Swapping side chains on a nanobody against a cellobiose-specific IIA protein

The target was the IIA component of the cellobiose-specific PTS system from Malacoplasma iowae.

Target sequence: MSFTYEKLAEVAFQIITFTGEAKSFAMLAIYAAKDKKFEEAKENIKKANENINKASEQHFDLIQKEASGETINVPLILMHAEDQLLSTQTLILMAEEMIDLHKKLAEK

Starting nanobody, numbered sequentially along the chain: QVQLVESGGGLVQPGGSLRLSCVDSRSISRLAMANWYRQAPGKERELVAALLFRDDPRYADSVKGRFTISRDNAKNTVYLQMRDLKPEDTAVYYCNLELGLFRGLAPWGQGTQVTVSS

The predicted pose of the binder on its target:
Amino acid sequence: MSFTYEKLAEVAFQIITFTGEAKSFAMLAIYAAKDKKFEEAKENIKKANENINKASEQHFDLIQKEASGETINVPLILMHAEDQLLSTQTLILMAEEMIDLHKKLAEK
Amino acid sequence: QVQLVESGGGLVQPGGSLRLSCVDSRSISRLAMANWYRQAPGKERELVAALLFRDDPRYADSVKGRFTISRDNAKNTVYLQMRDLKPEDTAVYYCNLELGLFRGLAPWGQGTQVTVSS
Repeated sequence: MSFTYEKLAEVAFQIITFTGEAKSFAMLAIYAAKDKKFEEAKENIKKANENINKASEQHFDLIQKEASGETINVPLILMHAEDQLLSTQTLILMAEEMIDLHKKLAEK
Repeated sequence: QVQLVESGGGLVQPGGSLRLSCVDSRSISRLAMANWYRQAPGKERELVAALLFRDDPRYADSVKGRFTISRDNAKNTVYLQMRDLKPEDTAVYYCNLELGLFRGLAPWGQGTQVTVSS
């Protein structure tokens, strides 16, 4: 039940780790699409989504354990982790758009 | 100015079904993760379901397989379909919106009472 700094930092590190992997796969997907390797791009998006889902599970576990729904004291590392979670979601969506764009360019 | 209105609760027998709705008249709900909480008398508020990134659903263990959370962005509505209801599901149900860890996008609504009794 208790939200110690150490416990919150542990959750934050898990989120940062999974979002870091997801960002890498999202960028690899864009690079693959630039080289017209669209199946490789699709597989990298799948891996990006798998990793962001693990990060999202850490977020869900945190709020699941929060008593009464009150706001917890958020240490800076957890704020950083949540910024990484949101920025990674955006990156994945943009990577998919970049893949679609490169597909259209390849058809010309 | 964001206001959340819960509805769809009622009295139901064990094993019954109810579908709860949470209506948000502002467009903010389309950008936020949506949650359903419940609170029984004398107990702490419990998170029962959440829609994460791309409406990826998550559930508390106590409701897995029986409850389904979903969203209709065209209607600014979040749903909680409850099946196989049990007496321990009796509670006031509230929806909530969050962005990151910020759950104050809208004040808590009045909730909707679900009562499961024989």

Every structure and change in binding described here was predicted, not measured.

The first mutant carried A50->T in the nanobody's CDR2, and its complex was predicted to hold about as tightly as that of the starting design. Threonine adds a little bulk and a hydroxyl, but neither version could be placed reliably on the target, so there were no contacts to compare. The start remained the running best.

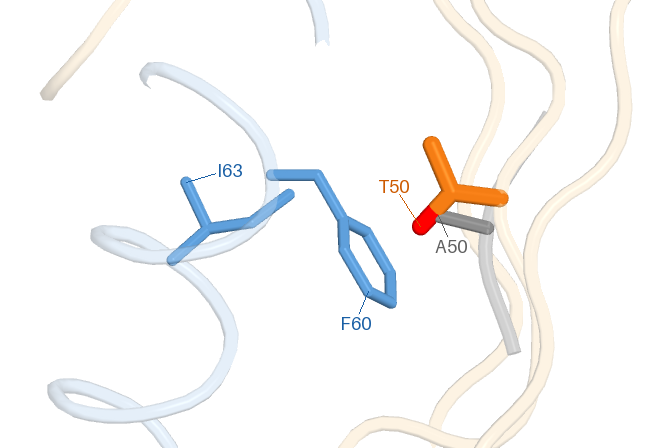
A50->T near target F60 and I63, with the old side chain in gray, the new one in orange and target residues in blue. The close-ups each come from a single predicted structure, whose polar contacts are dashed; the text follows the consensus of the predictions, so the two can differ.

The thing to know about R54->Y, also in CDR2, is that it weakened the predicted interaction. It traded a flexible positive side chain for a neutral ring. With the binding position uncertain before and after, the loss could not be traced to a contact. Arginine stayed.

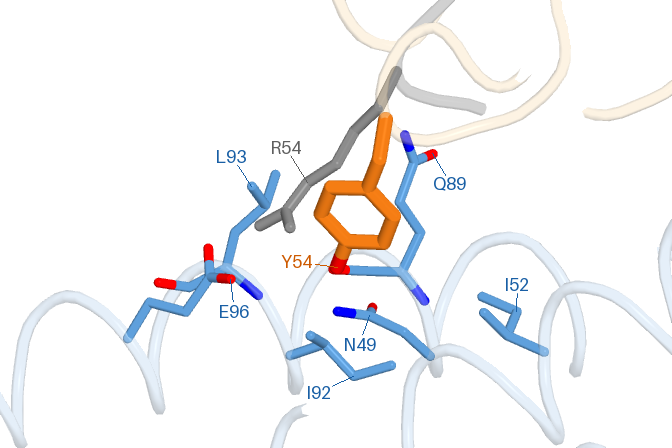
R54->Y with target N49, I52, Q89, I92, L93 and E96.

Given F53->N next door, predicted binding dropped. A small polar amide offers much less hydrophobic surface than phenylalanine, which may have mattered, though the nanobody still had no dependable placement. Phenylalanine was kept.

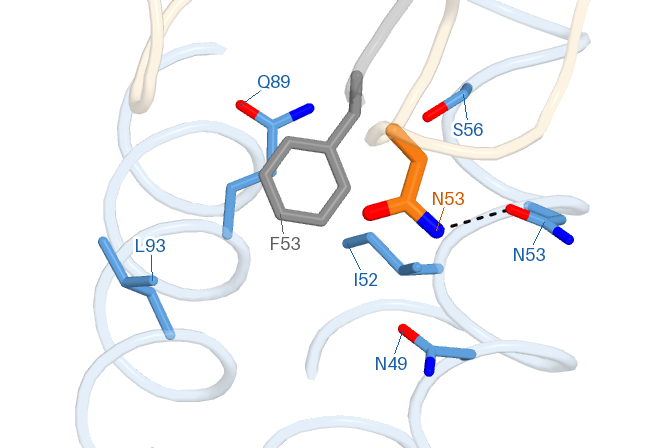
F53->N with target N49, I52, N53, S56, Q89 and L93.

It would seem that L52->Y, in the same loop, left predicted affinity higher. The nanobody now settled into a well-defined position. Its new tyrosine lay against target S56, H59 and F60, and hydrogen-bonded to H59 and the backbone of F60. A ring with a polar tip plausibly suited this partly aromatic, partly polar stretch of helix better than leucine had. This mutant became the running best.

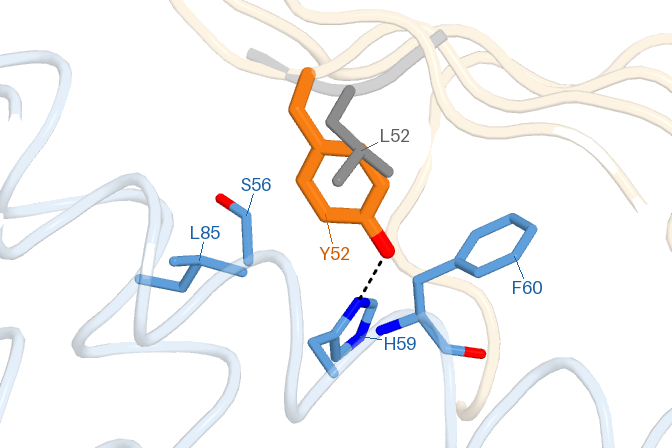
L52->Y with target S56, H59, F60 and L85.

With Y52->S, the complex was predicted to hold far less tightly than the running best, and the defined placement disappeared. Serine keeps a hydroxyl but has neither the ring nor the reach of tyrosine, so a hydroxyl alone was apparently not enough. Y52 stayed.

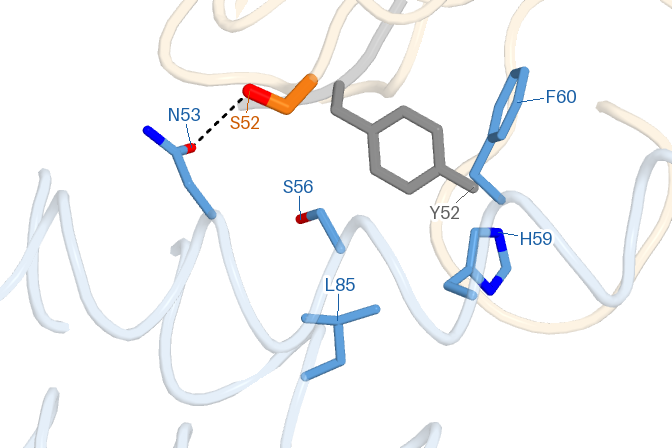
Y52->S with target N53, S56, H59, F60 and L85.

The CDR3 swap L99->N left the modelled interaction about where it was. Leucine had made no consistent contact, and asparagine only grazed target E82 and L86. The position seemed too peripheral for the change in polarity to count, and the swap was not kept.

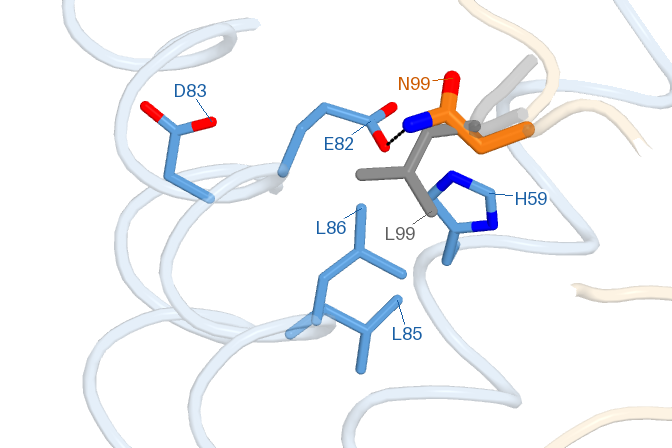
L99->N with target H59, E82, D83, L85 and L86.

Given A50->P and Y59->D together in CDR2, predicted binding fell sharply. In the running best, the nanobody's A50 had rested against target F60 and its Y59 had brushed the same ring, whereas the mutant had no reliable placement. Proline may have distorted the backbone, or aspartate may have been unwelcome beside a hydrophobic ring. Their effects could not be separated, and both were dropped.

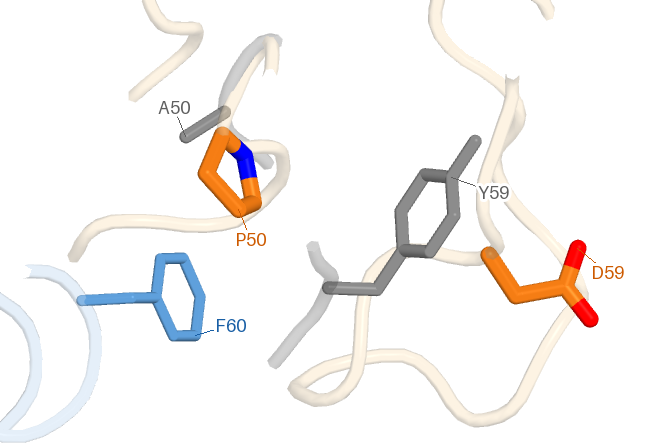
A50->P and Y59->D near target F60, with the mutant laid onto the earlier design's position.

F102->Y in CDR3 appeared to leave computed affinity unchanged. Neither ring kept up a contact with the target, so the added hydroxyl had no evident partner there. The running best stayed as it was.

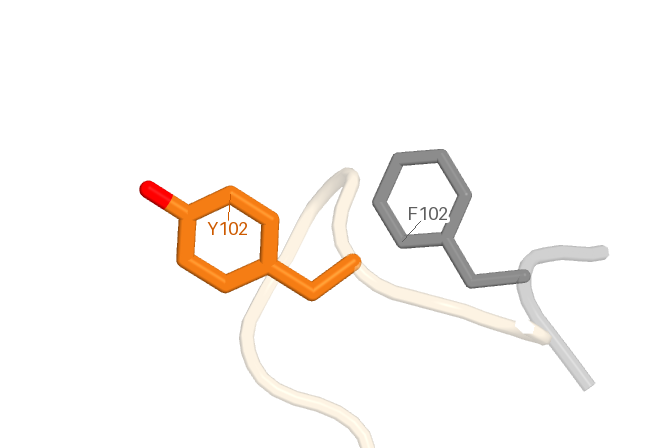
F102->Y, with the old binder laid onto the new position and no target residue near enough to draw.

R54->Y came up again, now alongside Y52, and the complex was predicted to be less tight than the running best. This time there was a contact to point to, since the nanobody's R54 had formed a salt bridge with target E96. Tyrosine cannot supply that charge, a likely reason for the loss, and the mutant no longer docked convincingly. R54 was retained.

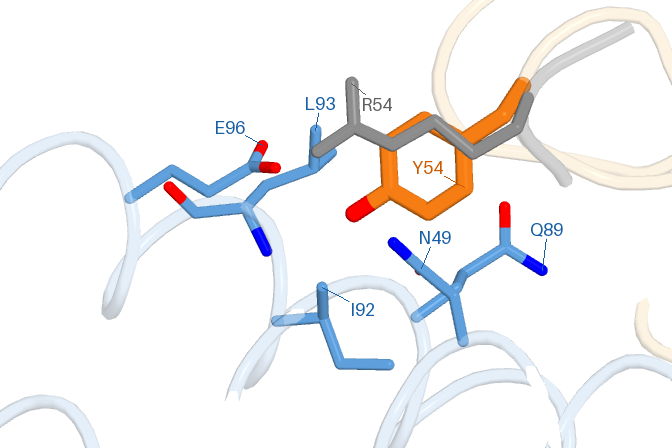
R54->Y laid onto the earlier design's position, with target N49, Q89, I92, L93 and E96.

The pair R58->D in CDR2 and E98->R in CDR3 strengthened the predicted interaction. The nanobody's E98 had made no lasting contact, but R98 lay along target I63 and formed a salt bridge with E66, putting both its greasy stem and its charged tip to use. The nanobody's R58 had touched target E57 and F60 and hydrogen-bonded to the backbone of N53, while the shorter D58 kept only the F60 contact.

The surroundings shifted too. The nanobody's framework residue Y37 reached target I63, and its Y52 gave up H59 and the hydrogen bond to the F60 backbone while coming against E57. Its D56 ended up near target E57 as well, an awkward meeting of negative charges. The new salt bridge is a tempting explanation for the gain, but neither swap was tried alone. Both were carried into the new running best.

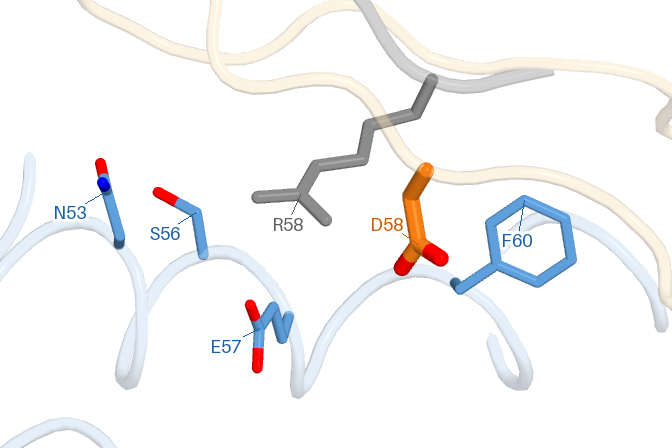
R58->D with target N53, S56, E57 and F60.

Given D56->N and D58->K in CDR2, predicted binding dropped. Asparagine removed the charge clash and hydrogen-bonded to target N53. Lysine formed a salt bridge with target E57, hydrogen-bonded to N53 and touched S56 and F60. The nanobody's Y52 even recovered its earlier hydrogen bonds, although it lost target E57, and its Y37 came away from target I63 and A67. Those losses may have outweighed the gains, but the contacts did not clearly explain the result. Neither swap was kept.

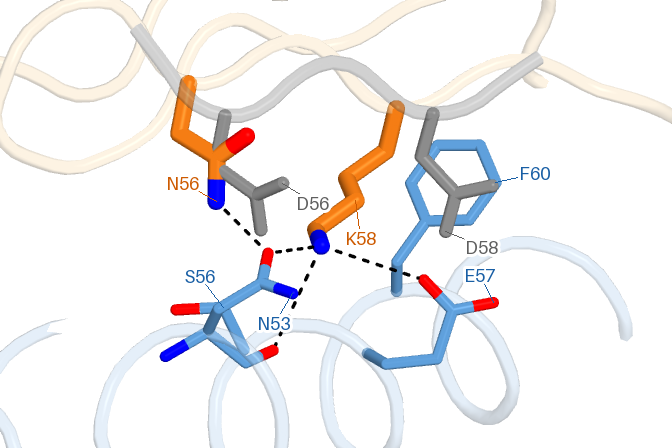
D58->K and D56->N with target N53, S56, E57 and F60.

It would seem that N35->W in CDR1, together with A50->K in CDR2, left predicted affinity far lower. The small original residues had sat close to the target, N35 skimming I63 and A50 meeting F60, and the mutant could not be placed with confidence. Crowding by tryptophan or lysine, or a charge forced against a hydrophobic patch, could account for that. Both were discarded.

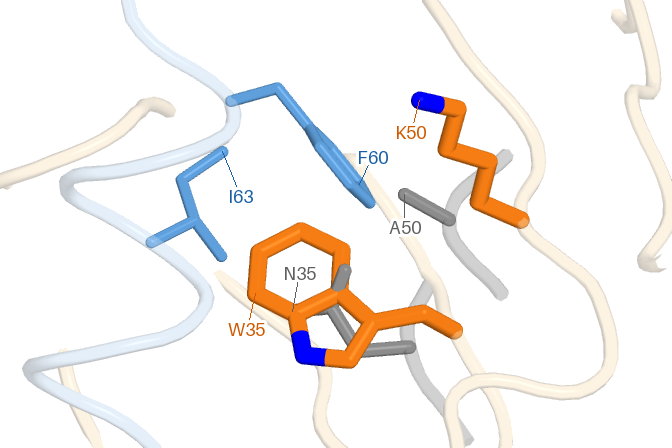
A50->K and N35->W with target F60 and I63.

The Y52->F complex was predicted to be far weaker than the running best, although only a hydroxyl had been removed. The nanobody's ring still touched target S56, but now met F60 instead of E57. Taken with the serine mutant, this suggested that ring and hydroxyl were needed together. Yet the tyrosine showed no hydrogen bond to the target in this running best, so the contacts left the size of the loss unexplained. Y52 stayed.

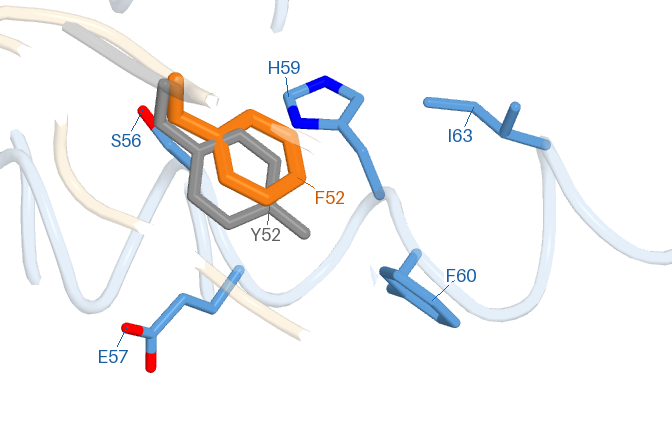
Y52->F with target S56, E57, H59, F60 and I63.

Y52->T combined with D56->S weakened the modelled interaction. The threonine touched target S56 and hydrogen-bonded to N53, while the new serine stayed against target N53 and replaced the clash with E57 by a hydrogen bond. Elsewhere, the nanobody's L31 gained contacts with target Q89 and L93, its R54 hydrogen-bonded to N49, and its M33 lost H59. Losing tyrosine was the likelier cost, given the other swaps at that position, but the pairing left this open. The mutant was set aside.

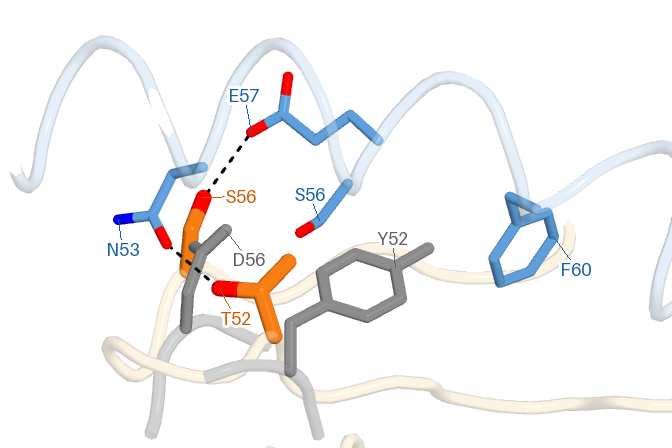
Y52->T and D56->S with target N53, S56, E57 and F60.

Given F53->L in CDR2 and G100->A in CDR3, predicted binding fell steeply. The nanobody's F53 had spread across target I52, Q89, I92 and L93, whereas leucine reached only Q89. Its G100 had lightly touched target H59, E82 and L86, and alanine lost H59. Its L31 also left target Q89, though R54 picked up N49 and I92. A need for a broad ring at position 53 would fit both this and the asparagine mutant, but replacing a flexible glycine might also have strained CDR3. Neither swap went forward.

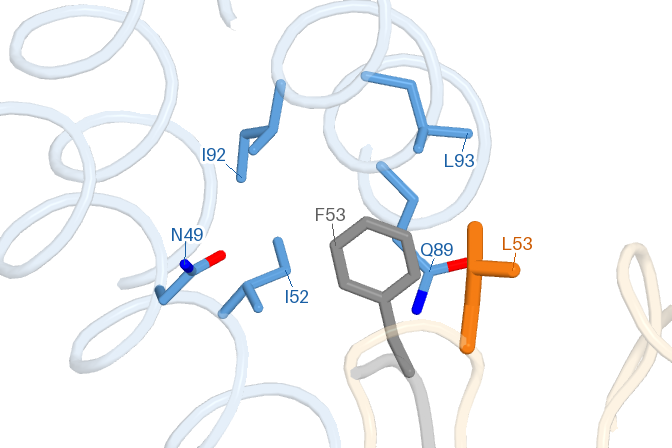
F53->L with target N49, I52, Q89, I92 and L93.

It would seem that D56->H in CDR2 left predicted affinity higher. Aspartate had touched target N53 while holding a negative charge near E57. Histidine lay against both and hydrogen-bonded to both, which probably turned a repulsive spot into a favorable one. The nanobody's R54 gained target L93 and its A60 gained F60, while its L31, M33 and F53 lost target Q89, H59 and I92, respectively. Asparagine and serine had also removed the charge, but only in company with other swaps, so histidine's advantage over them was not established. This swap was kept.

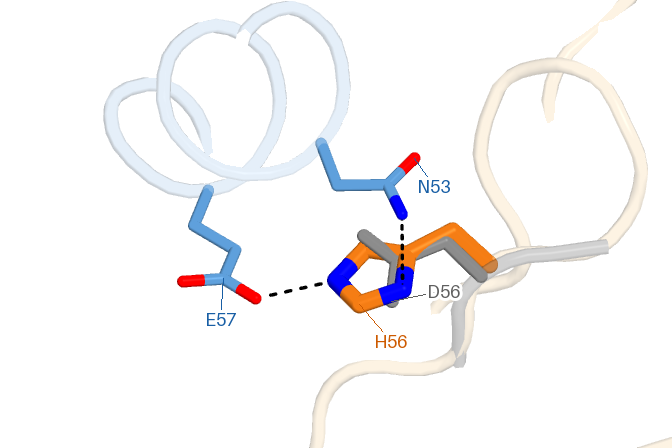
D56->H with target N53 and E57.

That mutant was the best design overall. It carried L52->Y, D56->H, R58->D and E98->R, had a confidently modelled interface, and was predicted to bind far better than the start.

Final sequence: QVQLVESGGGLVQPGGSLRLSCVDSRSISRLAMANWYRQAPGKERELVAALYFRDHPDYADSVKGRFTISRDNAKNTVYLQMRDLKPEDTAVYYCNLRLGLFRGLAPWGQGTQVTVSS

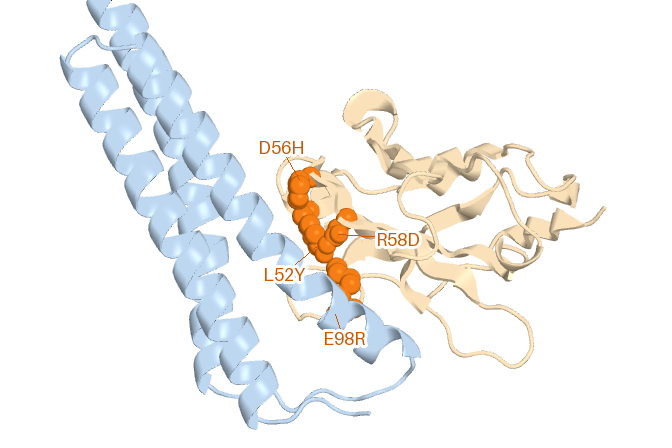
The whole final complex, with the target in pale blue, the nanobody in pale orange and side chains that differ from the start as orange spheres.

Against this target, the predictions favored a CDR2 with tyrosine at 52 against target S56 and E57, phenylalanine at 53 over I52, Q89 and L93, arginine at 54 paired with E96, and histidine at 56 bonding to N53 and E57. They also favored aspartate at 58 and arginine at 98, judged only as a pair, with the arginine reaching target E66. Around these, the nanobody's M33, Y37, L47 and A60 covered the target's hydrophobic F60 and I63 patch, and its L101 met target H59, L78 and E82.

The predictions argued against replacing the nanobody's Y52, even with phenylalanine, shrinking F53, or giving up the positive charge at 54. A negative charge at 56 was best avoided, and so, on the weaker evidence of paired swaps, were bulky, charged or backbone-distorting residues at 35 and 50. The swaps at 99 and 102 made little difference, and extra hydrogen bonds or salt bridges alone did not guarantee tighter predicted binding.